A tyrosine on a β-strand of the Kitasatospora DUF317 domain-containing protein stands out among the mostly small residues of the site addressed here. The site spans several strands and adjoining loops, and the binder is a nanobody, numbered sequentially rather than by an antibody scheme. All structures and binding effects below are computed predictions, not laboratory measurements.

Target sequence: MTIAVTAPTVPGLKPGGPIAHRDWLIGAGSPYEISGFLTAHSWSWVIDPCGTIHAASPDTRVYLGYAPDDPHADTWTVAVTGTACEPGWKAVFDSDAPVELVLDLLTAMHSRTSR

Starting nanobody: QVQLVETGGGLVQPGGSLRLSCTASGFTFSFAFMNWVRQAPGKGLEWLSGINYIQGRTYYADSVKGRFTISRDNAKNTLYLQMNSLQPDDTAVYFCAKSRYPVFPGDDVLDDLAYWGQGTQVTVSS

The predicted pose of the binder on its target:
Amino acid sequence: MTIAVTAPTVPGLKPGGPIAHRDWLIGAGSPYEISGFLTAHSWSWVIDPCGTIHAASPDTRVYLGYAPDDPHADTWTVAVTGTACEPGWKAVFDSDAPVELVLDLLTAMHSRTSR
Amino acid sequence: QVQLVETGGGLVQPGGSLRLSCTASGFTFSFAFMNWVRQAPGKGLEWLSGINYIQGRTYYADSVKGRFTISRDNAKNTLYLQMNSLQPDDTAVYFCAKSRYPVFPGDDVLDDLAYWGQGTQVTVSS
């Protein structure tokens, strides 16, 4: 069973490692968290033959690209589609951007769609 | 390598219809913003239509809105342009193009187009 039916809680970090909690401003963190985010928020996604994750929010308004092994691409691409009246926008991040902060941006964006 | 191959061009009479196809390979087609662009003789490039990833929102230039319909078949890696009510000033080479990013940029769409097919000629003439 059961696996943990819940995400692990933050205070579970063990003493004696690099810190009791990760320094979220520094270091890329674990790309494993990407698949957890996509699954938890019901994003559609594929991995292409080059290893790039392509993902779309459930309403298809937000794209996430993660390409850590492509030296010719930005590691992170977040893109929001435009409308007939207003342009879209995009943000890119390099390979050192903390995964938690990129995913927190996406979470904040989803929170605003109910407004 | 990204490859885009347009087919379906030809000669058609005024008022006629034509359907263009663009077969894509070398990238994840379902997550691409795909476009049609044309170049009439002696003129610059004119962006016509685009479609966001998956079965996303469609966009049209005013010059073709209501007459042209863009669509995609992600299972066949194929982009389509249905052109109705064709007139002589629709005569052009029509290009399939892939944007660098998978979303509609709003304005300046041509600046984001990174990969182009070789084009297919459409001639509207009696």

The starting design is the initial baseline. In its CDR1, Thr28 rests on target His54, and Phe31 lies across target Val46, His54, Ala55, Ala56 and that tyrosine, Tyr63. In CDR2, Tyr53 hydrogen-bonds to the target backbone at Thr60 and Val62, while Asn52 and Tyr59 bond to target Thr81. CDR3 residues Tyr101 to Phe104 meet target Tyr63 and several positions from Thr77 to Val92.

The first candidate combines V103I and F104H in CDR3 and is predicted to be neutral. Ile103 keeps the valine's contact with target Ala79 but not Val80 or Thr81, and His104 loses the phenylalanine's contacts with target Gly82 and Thr83. The nanobody shifts, and new interactions, including a bond from its Arg100 to the target His72 backbone, may offset these losses. Neither mutation is kept.

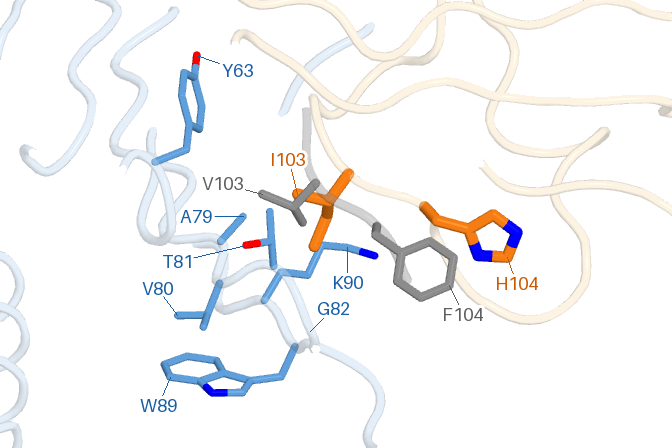
V103I and F104H near target Ala79, Val80, Thr81 and Gly82, with old side chains gray, new ones orange and target residues blue. Only one of the repeated predictions is pictured each time, with dashes for its possible hydrogen bonds; the text goes by what most predictions agree on, which may be fewer bonds.

With V103E, the design ranks lower than the baseline. Glutamate still lies against target Ala79, Val80 and Thr81, but binder Asn52 loses its bond to target Thr81 and binder Phe104 releases target Gly82. A charge on this largely nonpolar patch probably unsettles the neighboring contacts.

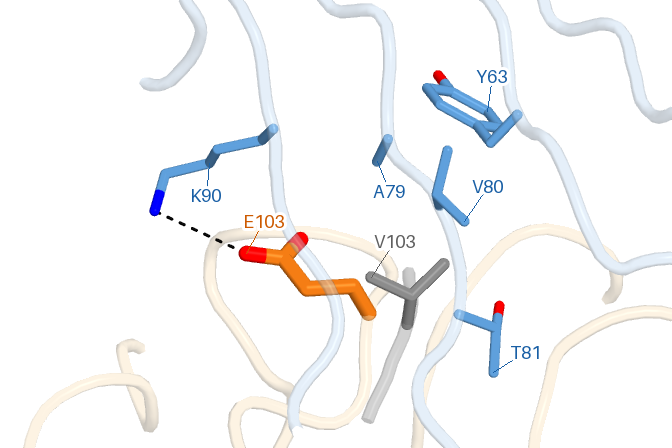
V103E beside target Ala79, Val80 and Thr81.

Pairing Y59V in CDR2 with D112K in CDR3 is predicted to be severely damaging. Binder Tyr59 hydrogen-bonds to target Thr81 and the Gly82 backbone, whereas binder Asp112 only grazes target Lys90. The candidate cannot be placed reliably. Valine lacks the hydroxyl, and the new lysine could repel Lys90, so either mutation may contribute.

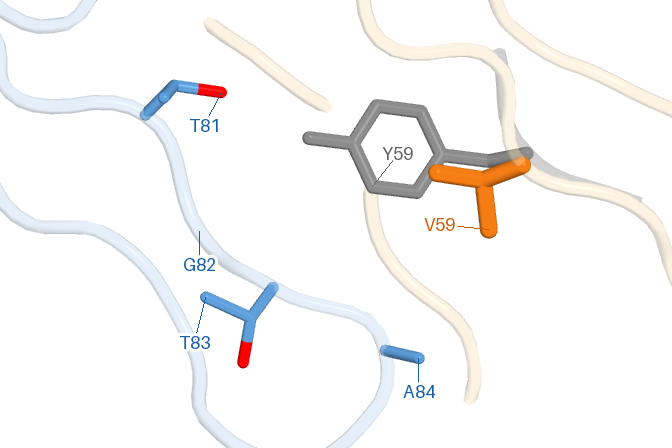
Y59V overlaid on the baseline pose, near target Thr81, Gly82 and Thr83.

A candidate carrying Y53Q in CDR2 and P105G in CDR3 is predicted to bind better. Gln53 preserves the tyrosine's bonds to the target backbone at Thr60 and Val62 and its packing against Ala56 and Tyr63, while binder Ile54 takes over packing on Thr60. Where Pro105 only brushes target Pro87 and Gly88, Gly105 forms a backbone hydrogen bond with Gly88. Glycine offers flexibility and an amide hydrogen that proline lacks, which may help, although neither mutation is tested alone. Both enter the baseline.

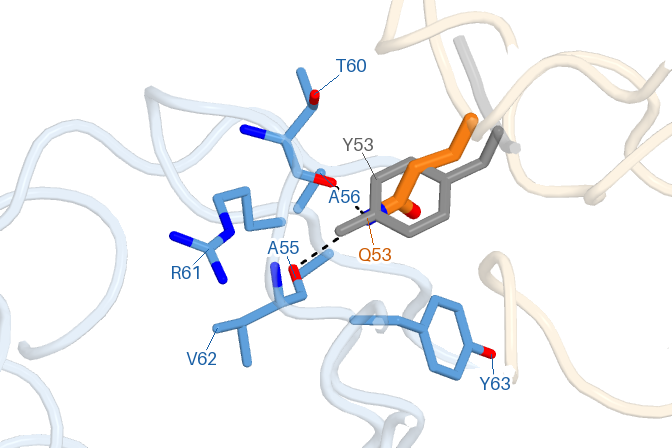
Y53Q among target Ala56, Thr60, Val62 and Tyr63.

Predicted affinity falls sharply when Y101F and V103I are made together in CDR3. In the baseline, Tyr101 leans on target Lys90 and Val103 fits against target Ala79 to Thr81; the candidate has no dependable binding geometry. The larger isoleucine may fit poorly, but it also appears in an earlier neutral pair, so the cause is unresolved.

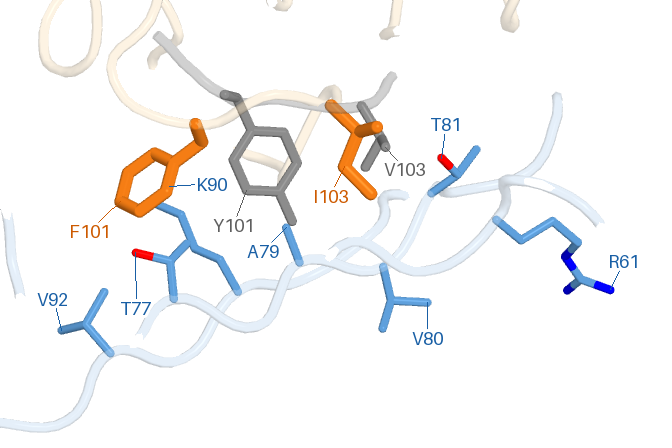
Y101F and V103I with target Ala79, Val80, Thr81 and Lys90.

Y101V alone is predicted to be tolerated, ranking about level with the baseline. Valine gives up the tyrosine's contact with target Lys90 and finds no lasting replacement, suggesting that the aromatic ring contributes little here. The mutation is not carried forward.

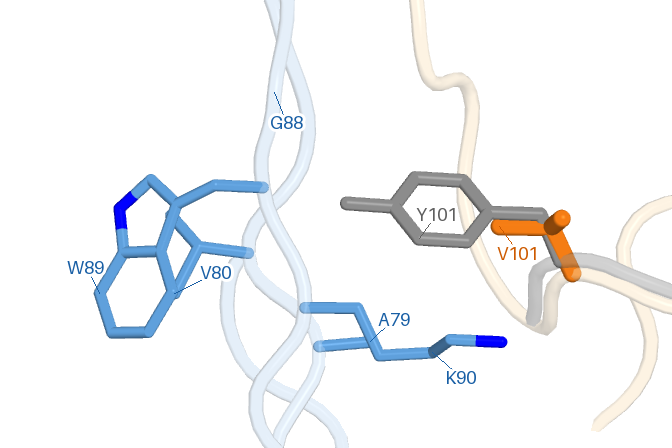
Y101V near target Ala79, Trp89 and Lys90.

The combination of I54G in CDR2 and R100Y in CDR3 ranks far lower. Baseline Ile54 sits against target Ala56 and Thr60, Arg100 has no persistent target partner, and the candidate's pose is uncertain. Glycine removes a nonpolar contact and may loosen CDR2, while tyrosine could reshape CDR3; the effects cannot be separated.

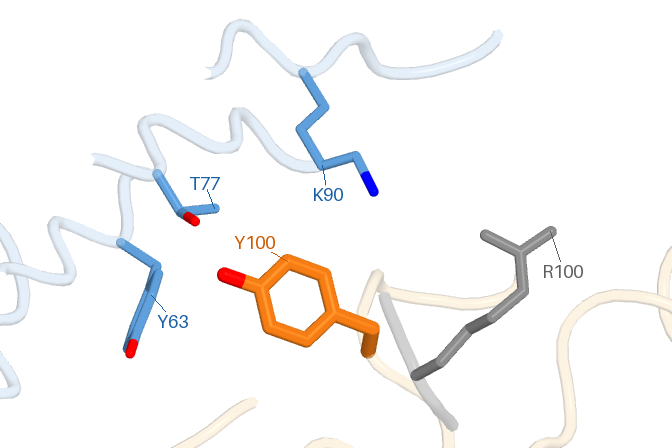
R100Y overlaid on the baseline pose, with target Tyr63, Thr77 and Lys90.

In CDR1, T28Y with F31N is predicted to be strongly deleterious. Binder Thr28 makes only glancing contact in this baseline, but Phe31 covers target Trp45, Val46, His54, Ala55, Ala56 and Tyr63. No reliable complex emerges. Replacing that broad ring with a small polar amide is a plausible cause, though added bulk at binder position 28 may also matter.

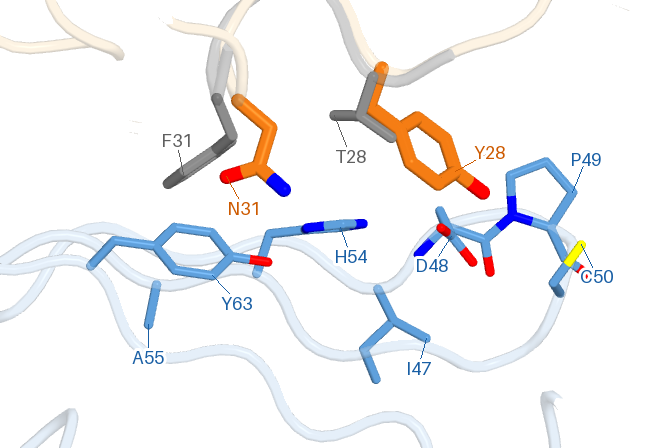
T28Y and F31N overlaid on the baseline pose, near target Asp48, His54, Ala55 and Tyr63.

The single mutation F31Y is predicted to bind much worse. The added hydroxyl hydrogen-bonds to target Ser44, and the ring stays on Val46 and His54 to Ala56, but it loses target Trp45 and Tyr63. Accommodating the hydroxyl apparently costs more in packing than the new bond returns.

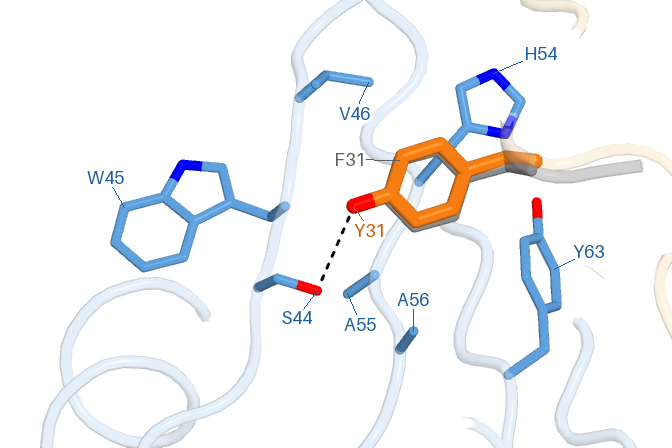
F31Y among target Ser44, Trp45, Val46, His54 and Tyr63.

V103D in CDR3 produces a large fall in predicted affinity. The valine's packing on target Ala79, Val80 and Thr81 gives way to a complex too uncertain to interpret. Together with the glutamate result, this suggests that the patch disfavors a negative charge, which is costly to withdraw from water.

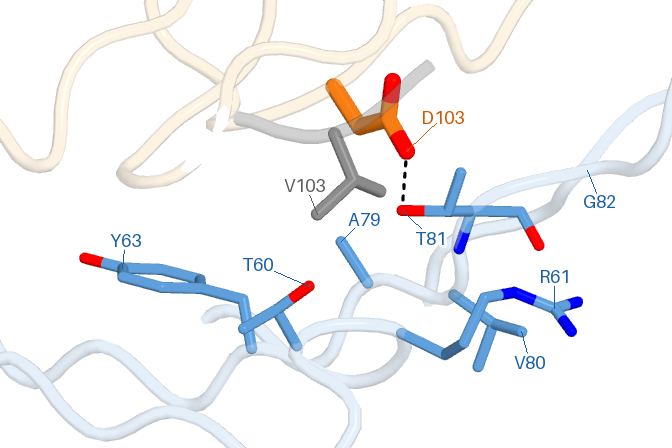
V103D beside target Tyr63, Ala79, Val80 and Thr81.

Further along CDR3, V109I with L113F ranks far below the baseline. Neither position contacts the target consistently, before or after mutation. Elsewhere, binder Tyr59 loses its bond to target Thr81 and binder Val103 leaves target Val80 and Thr81, although other contacts form, such as a bond from binder Asn52 to the target Thr60 backbone. An indirect effect through loop shape is possible.

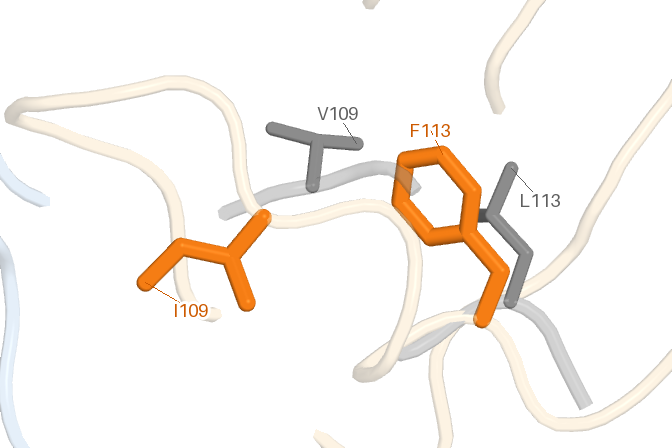
V109I and L113F, with no target residue close enough to be drawn.

F31H is predicted to be highly damaging. The phenylalanine's broad contact with the target strands, including Val46 and Tyr63, is replaced by no well-defined arrangement. Histidine is aromatic but smaller and more polar, so a ring alone seems insufficient for this surface.

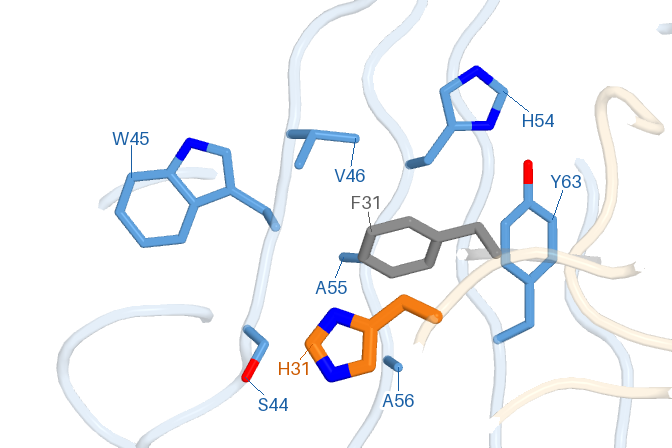
F31H with target Trp45, Val46, His54, Ala56 and Tyr63.

Introducing N52H in CDR2 and F104Y in CDR3 lowers predicted affinity steeply. In the baseline, Asn52 bonds to target Thr81, while Phe104 rests on target Gly82 and bonds through its backbone to both residues. The candidate has no trustworthy pose. Either larger side chain might disrupt this close network.

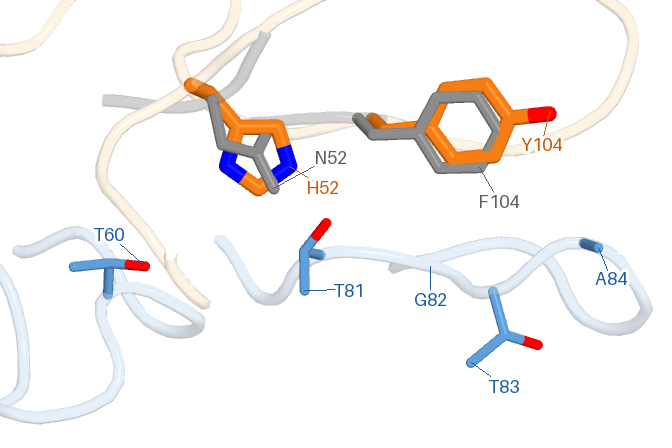
N52H and F104Y overlaid on the baseline pose, near target Thr60, Thr81 and Gly82.

With Y101N in CDR3, the candidate ranks higher. Asparagine gives up the tyrosine's packing on target Lys90 and only skims Ala79, while binder Phe31 gains contact with target Ser44. The local contacts do not explain the gain, since valine also loses Lys90 without a predicted benefit. Y101N joins Y53Q and P105G in the baseline.

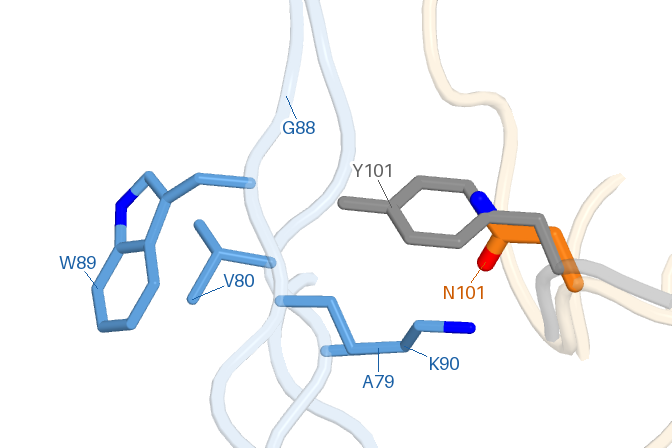
Y101N near target Ala79, Gly88 and Lys90.

F31V in CDR1 together with F104Y in CDR3 is predicted to bind far worse. Binder Phe31 now spans target Ser44 to Val46, His54 to Ala56 and Tyr63, and binder Phe104 adjoins target Gly82. The candidate's placement is unresolved. Valine is probably too small to cover the ring's patch, but F104Y also occurs in another low-ranking pair and may share responsibility.

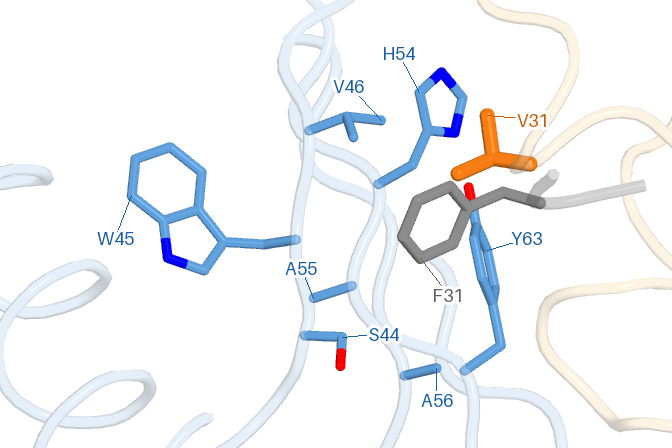
F31V among target Ser44, Val46, His54 and Tyr63.

The CDR1 pair T28M and F31V is predicted to be severely deleterious. Baseline Thr28 lies on target His54, beside the patch under binder Phe31, and no credible pose remains after mutation. Loss of the phenylalanine is consistent with every other result at position 31, although an effect of methionine cannot be excluded.

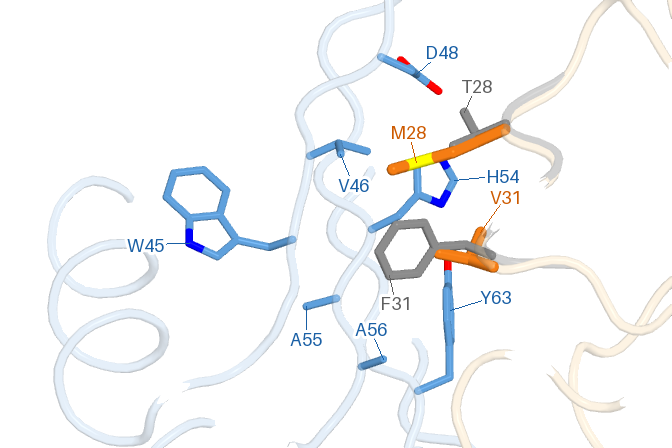
T28M and F31V overlaid on the baseline pose, with target Val46, Asp48, His54 and Tyr63.

Y59S in CDR2 ranks much lower than the baseline. The tyrosine hydrogen-bonds to target Thr81 and the Gly82 backbone, whereas the serine candidate cannot be positioned with confidence. Serine retains a hydroxyl but probably cannot reach these partners without the ring as a rigid spacer.

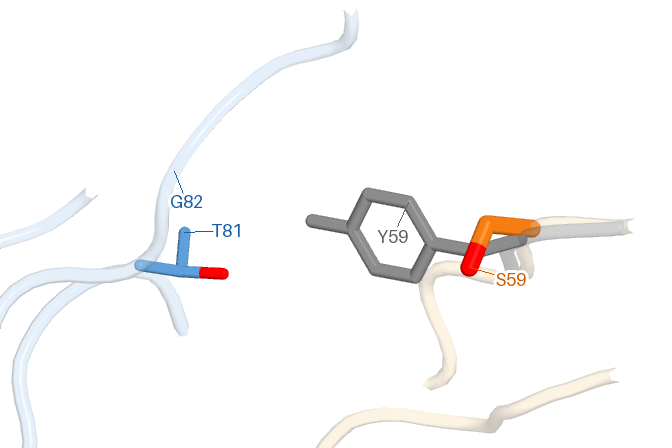
Y59S overlaid on the baseline pose, beside target Thr81 and Gly82.

The best design overall carries Y53Q, Y101N and P105G. It ranks far higher than the starting nanobody, and its interface is predicted with moderate confidence.

Final nanobody: QVQLVETGGGLVQPGGSLRLSCTASGFTFSFAFMNWVRQAPGKGLEWLSGINQIQGRTYYADSVKGRFTISRDNAKNTLYLQMNSLQPDDTAVYFCAKSRNPVFGGDDVLDDLAYWGQGTQVTVSS

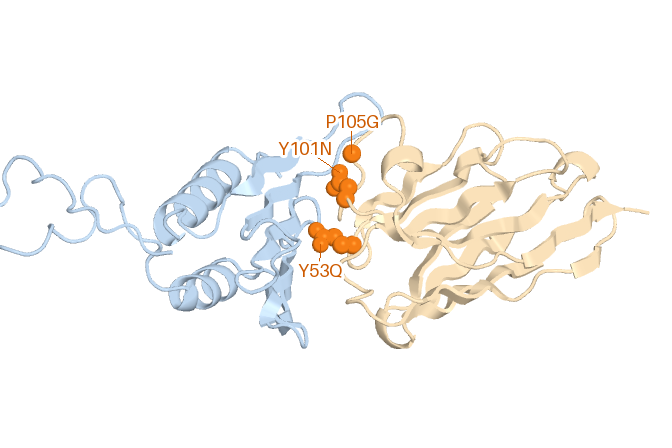
The whole final complex, with the target pale blue, the binder pale orange and side chains that differ from the start as orange spheres.

The predictions favor a binder that combines nonpolar packing on the target strands with hydrogen bonds to the adjoining loops. Binder position 31 is best served by phenylalanine, spread over target Val46, His54, Ala56 and Tyr63. Position 103 favors a compact nonpolar residue, valine, against target Ala79 to Thr81, and position 59 favors tyrosine, whose hydroxyl reaches target Thr81 and Gly82. Binder Asn52 and Phe104 complete that network and Ile54 adds packing near target Thr60, though these three are changed only in pairs.

The predictions also favor binder Gln53 and Gly105 together, both bonding to the target backbone, and asparagine at position 101, where a ring appears unnecessary. They argue against more polar or smaller residues at binder position 31, acidic residues at 103 and short side chains at 59. Even conservative CDR3 mutations outside the contact surface warrant caution, because they can sharply reduce predicted affinity.